# Designing a minibinder for a Caulobacter DUF6883 protein

Our target is a DUF6883 domain-containing protein from Caulobacter.

Target sequence: MKLPGGESVQIDPRKLVDYALSPTHPVGKHKARLFASRLGLTQADAPALEAALRIAAASQDATLIKSDAWGQRWQIDFMFQFGALSAMITSGWIVPADGSAVRLTSVFIARDPG

Starting binder: SFMAFFERLSIEGDFDEEDIKRLIRLVLPEPGITKEALWSGIEIEFDDYPPEKQEEMRRVLEAQ

Backbone model:
């Protein structure tokens, strides 16, 4: 199943540069540490992660997680290769009930099941 | 762990009072994270929520 409207998503660059890839954001630094250790990917590489997220949203299978009055929340897991390293990325997306553009809600290195 | 639970919530997008209390309990042993720091993560992860829901989440967090 594909993300509805995934071909034209919005990605707030603050969610990447100032948060998920930020070594200084008090919560985001825990995400950033994994991006750096698993992929060698840092704040300067935010455009590469954004491009990968746009491609994933347009082309990868997506899982509907929840529908409510505000819209639908979807999850996309995809393998991302950055240089010689690769890791599974989990991304969250909102398909708003009001018909506005699909937006990235969350992104992080997928947790190993154990 | 705090991040595993936080990341799960960020995907599901559903926050209630018990979820916020659990986040605080998971964060308390961590000396570098305050309520303000936790809110800064919630704010950016859930910035697509209606303002009234964001205000409710903030109020619950501050009451802890």
């Amino acid at each position: 199943m594909k993300l509805p409207g995934g071909e034209s998503v919005q990605i707030d660059p603050r969610k990447l540069v100032d948060y998920a890839l930020s070594p200084t954001h008090p919560v985001g630094k825990h995400k950033a540490r994994l991006f750096a250790s698993r992929l060698g990917l840092t704040q300067a590489d935010a455009p590469a992660l954004e491009a990968a997220l746009r491609i994933a949203a347009a082309s990868q299978d997506a899982t509907l997680i929840k529908s409510d009055a505000w819209g639908q929340r979807w999850q996309i897991d995809f393998m991302f290769q950055f240089g010689a390293l690769s890791a599974m990325i989990t991304s969250g997306w909102i398909v708003p009930a009001d018909g506005s553009a699909v937006r990235l809600t969350s992104v992080f290195i997928a947790r190993d099941p154990g | 762990s705090f991040m595993a639970f936080f990341e799960r919530l960020s995907i599901e997008g559903d926050f209630d009072e018990e979820d916020i209390k659990r986040l605080i309990r998971l964060v308390l042993p961590e000396p570098g994270i305050t309520k303000e720091a936790l809110w800064s993560g919630i704010e950016i992860e859930f910035d697509d929520y209606p303002p009234e829901k964001q205000e409710e989440m903030r109020r619950v967090l501050e009451a802890q």

Every structure we discuss is generated by a model, and every effect on binding is predicted from those structures, not measured.

## Around the target's Tyr19

We begin with Phe2Tyr + Glu45Gln, and computed binding goes down. In the binder's first helix, Tyr2 trades packing on target Val27 for packing and a hydrogen bond with His30. In the third helix, Glu45 rests on target Tyr19, hydrogen-bonds to Tyr19 and Ser106, and forms a salt bridge with Lys31. Glutamine keeps the packing and the Ser106 bond, but loses the Tyr19 bond and offers Lys31 only a hydrogen bond. The missing charge may outweigh new hydrogen bonds elsewhere. The starting design remains our baseline.

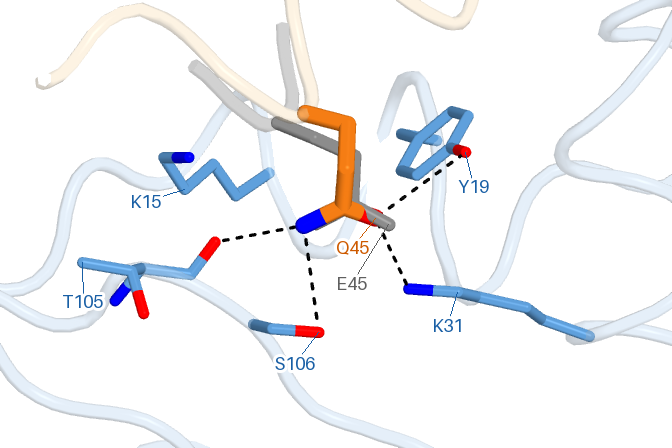
Glu45Gln near target Tyr19, Lys31 and Ser106, with the old side chain gray, the new one orange and target residues blue. These views use one predicted model apiece and draw its polar contacts as dashes; a bond that most other predictions lack is treated as absent in the text.

Glu45Asp + Asp48Arg is strongly disfavored by the calculation. The model cannot place this binder reliably, so we reason from the old contacts. Aspartate may be too short to reach Glu45's partners, while arginine puts a positive charge where the binder's loop had a salt bridge with target Arg73.

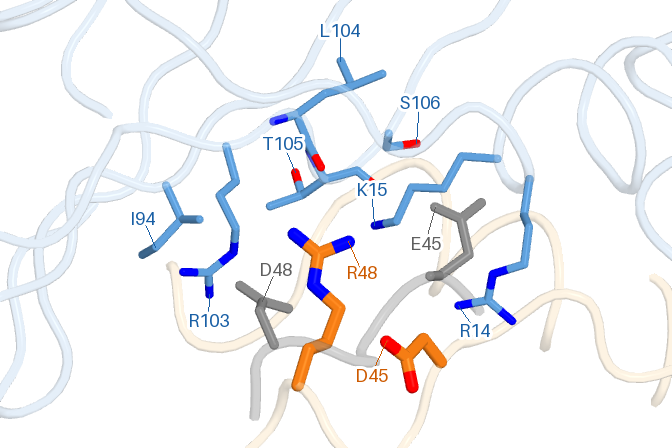
Glu45Asp + Asp48Arg, overlaid on the baseline pose, near target Lys15, Ile94 and Ser106.

Gly41Ile + Pro50Phe is predicted to be very harmful. Again, no dependable complex emerges. Gly41, in the third helix, just grazes target Tyr19, His25 and Val27, where a branched side chain may not fit. The other change removes a loop proline that rests against target Trp70.

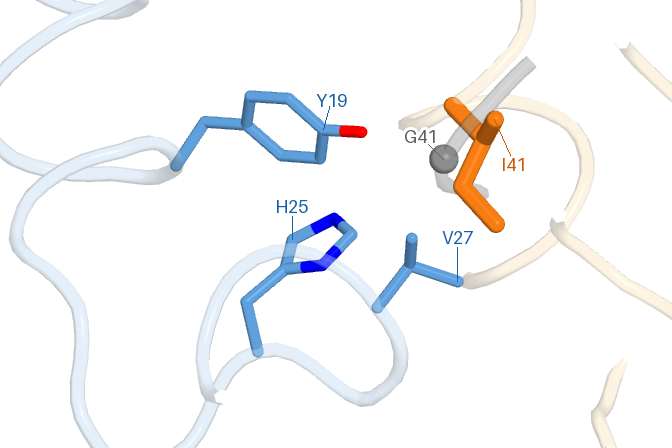
Gly41Ile beside target Tyr19, His25 and Val27.

## The target's strands and neighboring loops

With Ile11Tyr + Ala37Ser + Ile44Ala, computed binding falls sharply. The binder's position becomes uncertain after three packing residues change at once. Ile11, in the first helix, lies on target Gln75, Thr90 and Phe108; in the third helix, Ala37 meets target Pro26 and Ile44 meets Lys15 and Tyr19. Tyrosine could crowd the first patch, and alanine could leave the last underfilled.

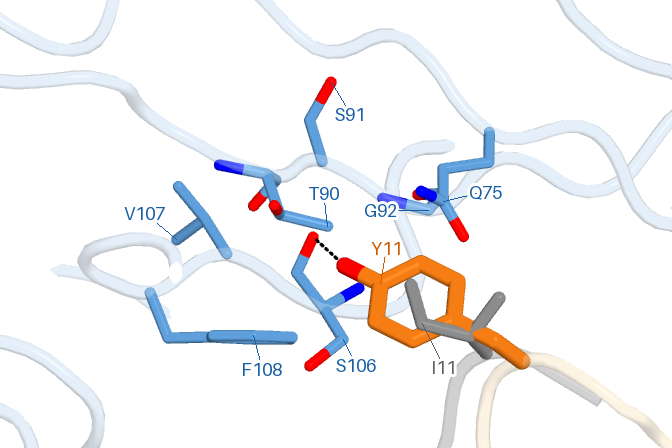
Ile11Tyr among target Gln75, Thr90 and Phe108.

The calculation strongly disfavors Gly13Asp + Gly41Gln. It yields no trustworthy pose. The binder's Gly13 sits in a loop skimming target Arg73, so aspartate looks reasonable by charge, but either glycine may supply space or backbone freedom that a larger residue cannot.

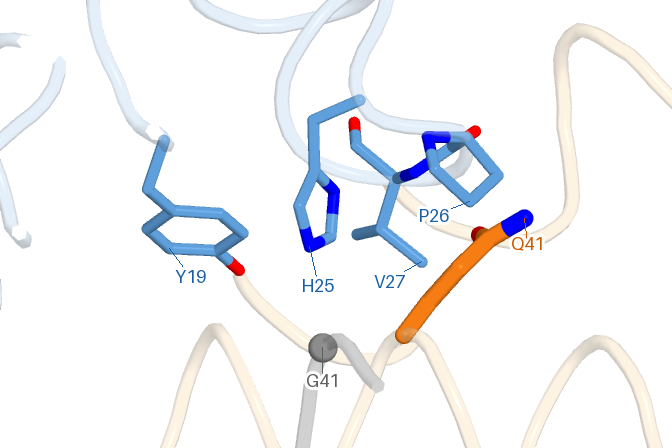
Gly41Gln, overlaid on the baseline pose, near target Tyr19, His25 and Val27.

Next, Arg8Gln + Glu12Lys + Glu45Lys sends computed binding far down. The placement is unresolved. Binder Arg8 has no stable partner, but Glu12 lies near target Lys66 and Arg73, and Glu45 pairs with Lys31. Both new lysines would face positive charges, so repulsion is a plausible cause.

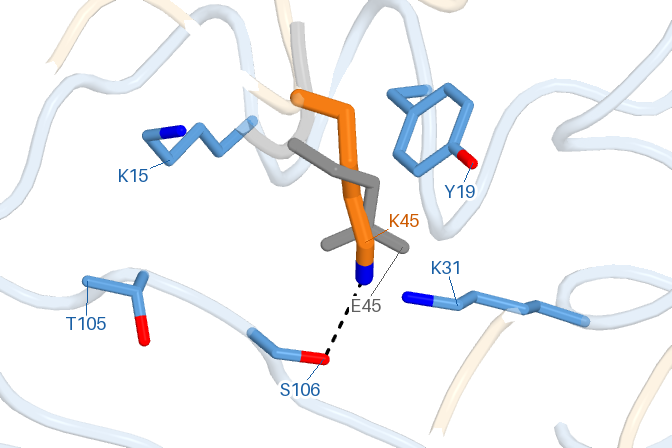
Glu45Lys near target Lys15, Tyr19 and Lys31.

Ser10Val + Ile11Thr + Glu45Trp is predicted to do substantial harm. We get no reliable arrangement to inspect. Valine removes the hydroxyl that bonds to target Ser106, threonine shrinks the hydrophobic surface against Phe108, and tryptophan replaces a charged network with a bulky ring. Any of these could matter.

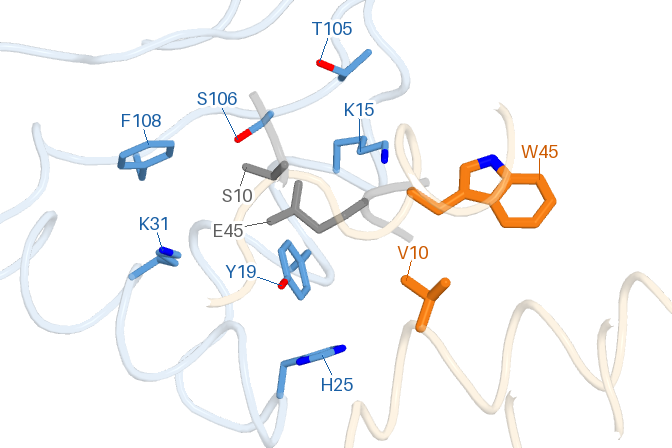
Glu45Trp + Ser10Val near target Tyr19, Lys31, Ser106 and Phe108.

Ile11Leu + Leu38Phe + Gly41Lys is heavily disfavored by the calculation. The binder finds no convincing position. Leucine subtly reshapes the contact with target Phe108, and phenylalanine adds bulk near Val27. We have now seen three different replacements for Gly41 fare badly, suggesting a tight space, although each comes with other changes.

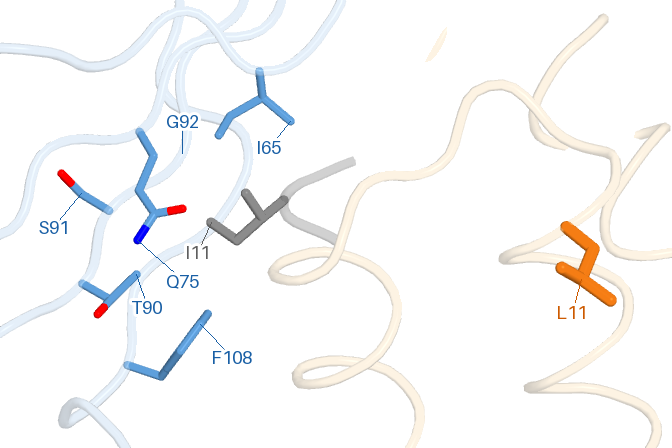
Ile11Leu, overlaid on the baseline pose, near target Gln75, Thr90 and Phe108.

## The target's Pro26 and Val27

With Ala37Asp + Gln54Leu, computed binding goes up. Binder Asp37 packs against target Pro26, as alanine does, and position 54, in the fourth helix, has no lasting target contact either way. The contacts do not explain the gain. Both changes enter the baseline.

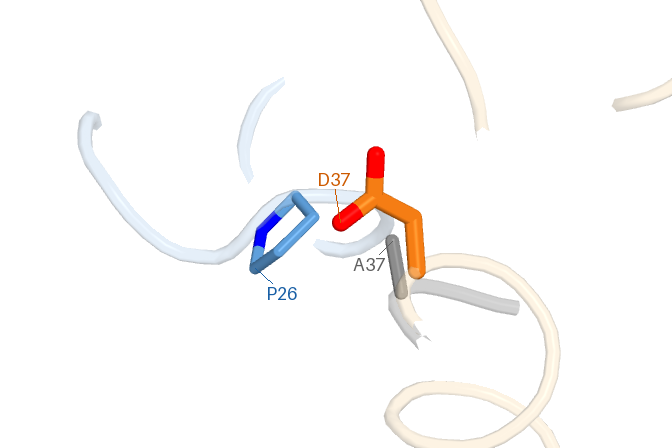
Ala37Asp beside target Pro26.

Gly13Glu + Asp37Phe + Gly41Leu is predicted to be severely harmful. The model cannot settle on a complex. Both binder glycines again acquire side chains, and a large ring replaces the aspartate against target Pro26. Crowding is a reasonable guess.

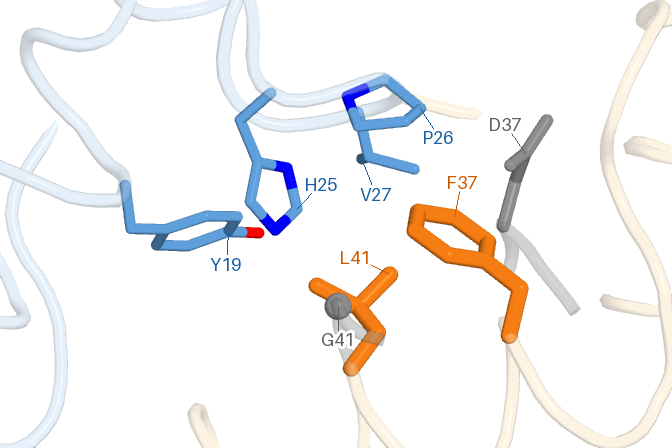
Asp37Phe + Gly41Leu near target Tyr19, His25, Pro26 and Val27.

Computed binding drops steeply for Ala4Leu + Glu45Tyr. This pose, too, is uncertain. Binder Ala4 only brushes target Arg111, so suspicion falls on position 45, where tyrosine can hydrogen-bond but cannot form the salt bridge with target Lys31.

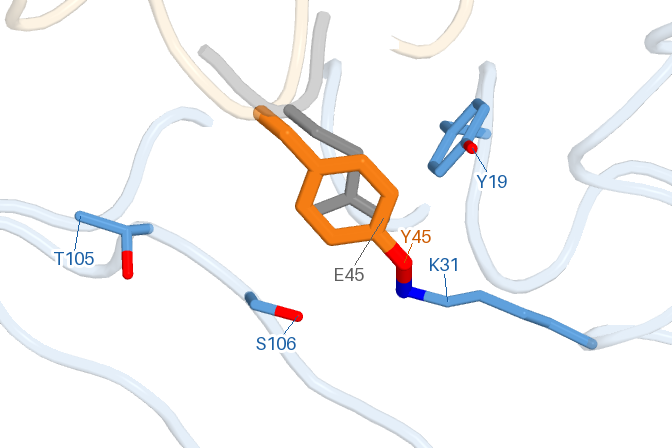
Glu45Tyr near target Tyr19, Lys31 and Ser106.

Phe6Met + Glu12Thr + Ile33Leu is favored by the calculation. In the first helix, Met6 preserves the packing on target Val27, and Thr12 remains peripheral. Loop residue 33 goes from grazing target His30 to packing on Pro26. Elsewhere, binder Glu7 packs on target Lys31, Gly13's backbone bonds to target Lys66, and binder Glu30 bonds to target His30. The fit seems closer, though we cannot credit one change. We carry all three forward.

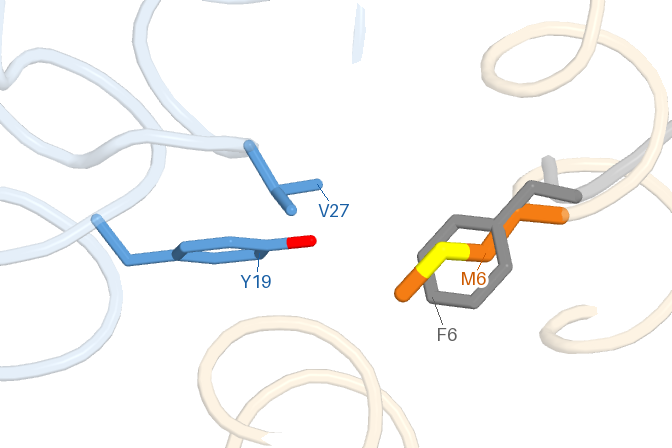
Phe6Met beside target Tyr19 and Val27.

## The target's His30, Ser106 and Lys15

Phe2His + Glu30Asp + Glu45Ser is predicted to be highly harmful. Binder His2 loses the packing on target Val27 and His30, the shorter Asp30 loses its bond to His30, and Ser45 gives up the whole network with target Tyr19, Lys31 and Ser106. Binder Met6, Gly13 and Asp48 lose contacts too, suggesting that the interface loosens broadly.

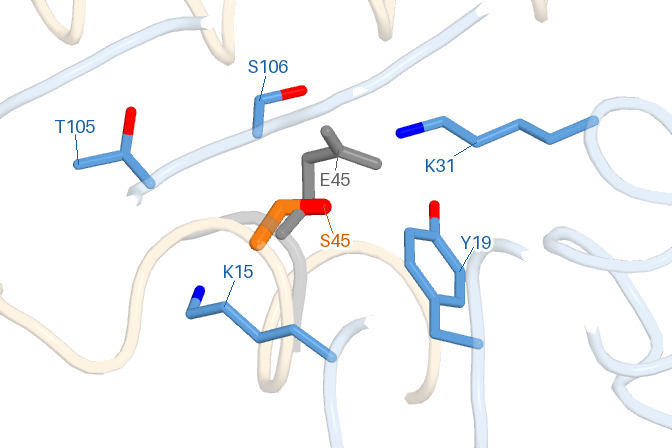
Glu45Ser near target Tyr19, Lys31 and Ser106.

For Ser10Ala + Asp19Glu, computed binding rises. Binder Ala10 gives up the hydrogen bond to target Ser106, while position 19, in the binder's second helix, has no regular target partner. That bond appears dispensable. Both new residues generally suit helices better, which might explain a gain the contacts do not. This becomes our baseline.

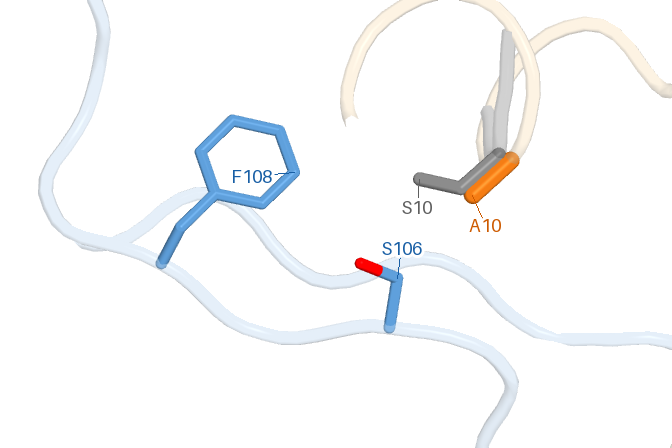
Ser10Ala near target Ser106 and Phe108.

Glu45Gln + Asp47Glu lowers computed binding greatly. In the binder's loop, Glu47 keeps the salt bridge to target Lys15, packs against it and adds a bridge to Arg14, while remaining near the like-charged Asp12. Gln45 holds on to target Tyr19 but loses Lys31 and Ser106, and binder contacts with target Val27, His30 and His25 disappear. The extra salt bridge apparently cannot compensate. We keep the baseline.

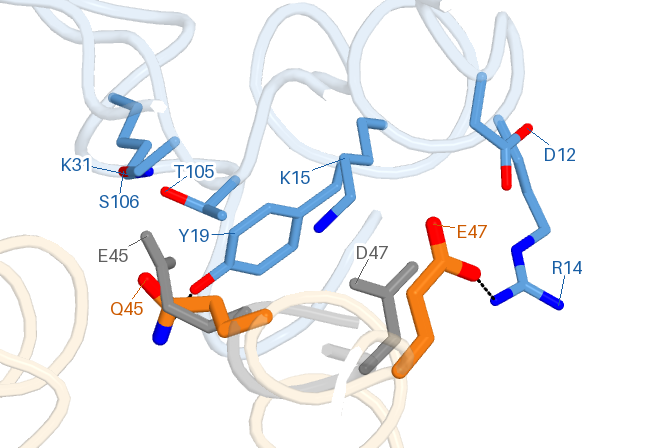
Glu45Gln + Asp47Glu near target Asp12, Arg14, Lys15, Tyr19 and Lys31.

## The binder's periphery

Phe5Tyr + Tyr49Val is predicted to be harmless. Binder position 5 makes no sustained contact, and loop position 49 only skims target Arg73 with either residue. The bond from binder Glu30 to target His30 disappears at no evident net cost. Without a gain, neither change is kept.

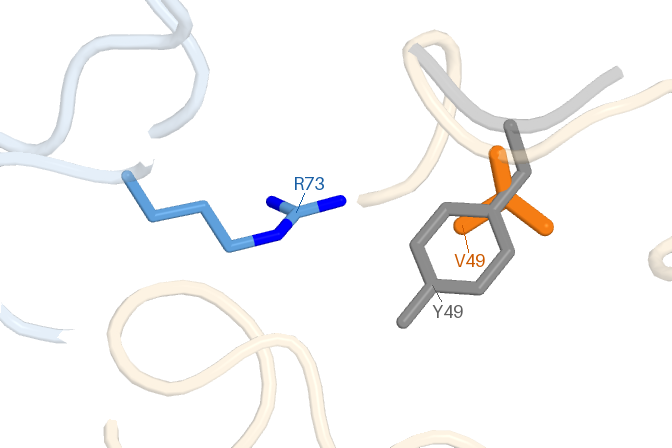
Tyr49Val near target Arg73.

Arg22Gln + Glu56Leu leaves computed binding about level. These positions, in the binder's second and fourth helices, make no persistent target contact before or after, which probably explains the tolerance. The baseline stands.

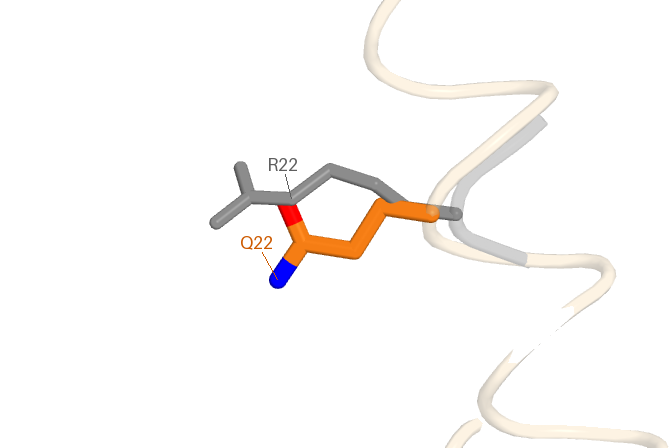
Arg22Gln, with no target residue close enough to be drawn.

## What this target wants

Our best design combines Ala37Asp + Gln54Leu, Phe6Met + Glu12Thr + Ile33Leu, and Ser10Ala + Asp19Glu. Its interface is modelled with confidence, and its predicted binding is far better than at the start.

Best design: SFMAFMERLAITGDFDEEEIKRLIRLVLPEPGLTKEDLWSGIEIEFDDYPPEKLEEMRRVLEAQ

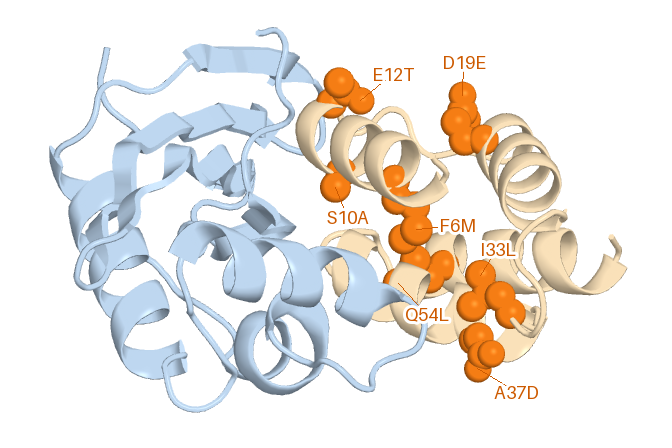
The whole complex, with the target pale blue, the binder pale orange and side chains that differ from the start shown as orange spheres.

The predictions favor acidic binder residues facing the target's positive charges. Glu45 is the clearest case: its length and charge let it join target Tyr19, Lys31 and Ser106, and every design replacing it is disfavored. Binder Glu7, Asp14, Asp47 and Asp48 pair with target Arg111, Lys66, Lys15 and Arg73, respectively.

They also favor hydrophobic packing: binder Phe2, Met3 and Met6 around target Val27, Leu33 on Pro26, Ile11 on Thr90 and Phe108, Ile44 on Lys15 and Tyr19, and Pro50 on Trp70. Binder position 10 can be a small alanine, and position 37 accepts aspartate.

Because changes always come in groups, single-position lessons remain inferences. Still, the predictions advise against replacing binder Glu45 or Ile11, adding side chains at Gly13 or Gly41, or turning positive charges toward the target's lysines and arginines.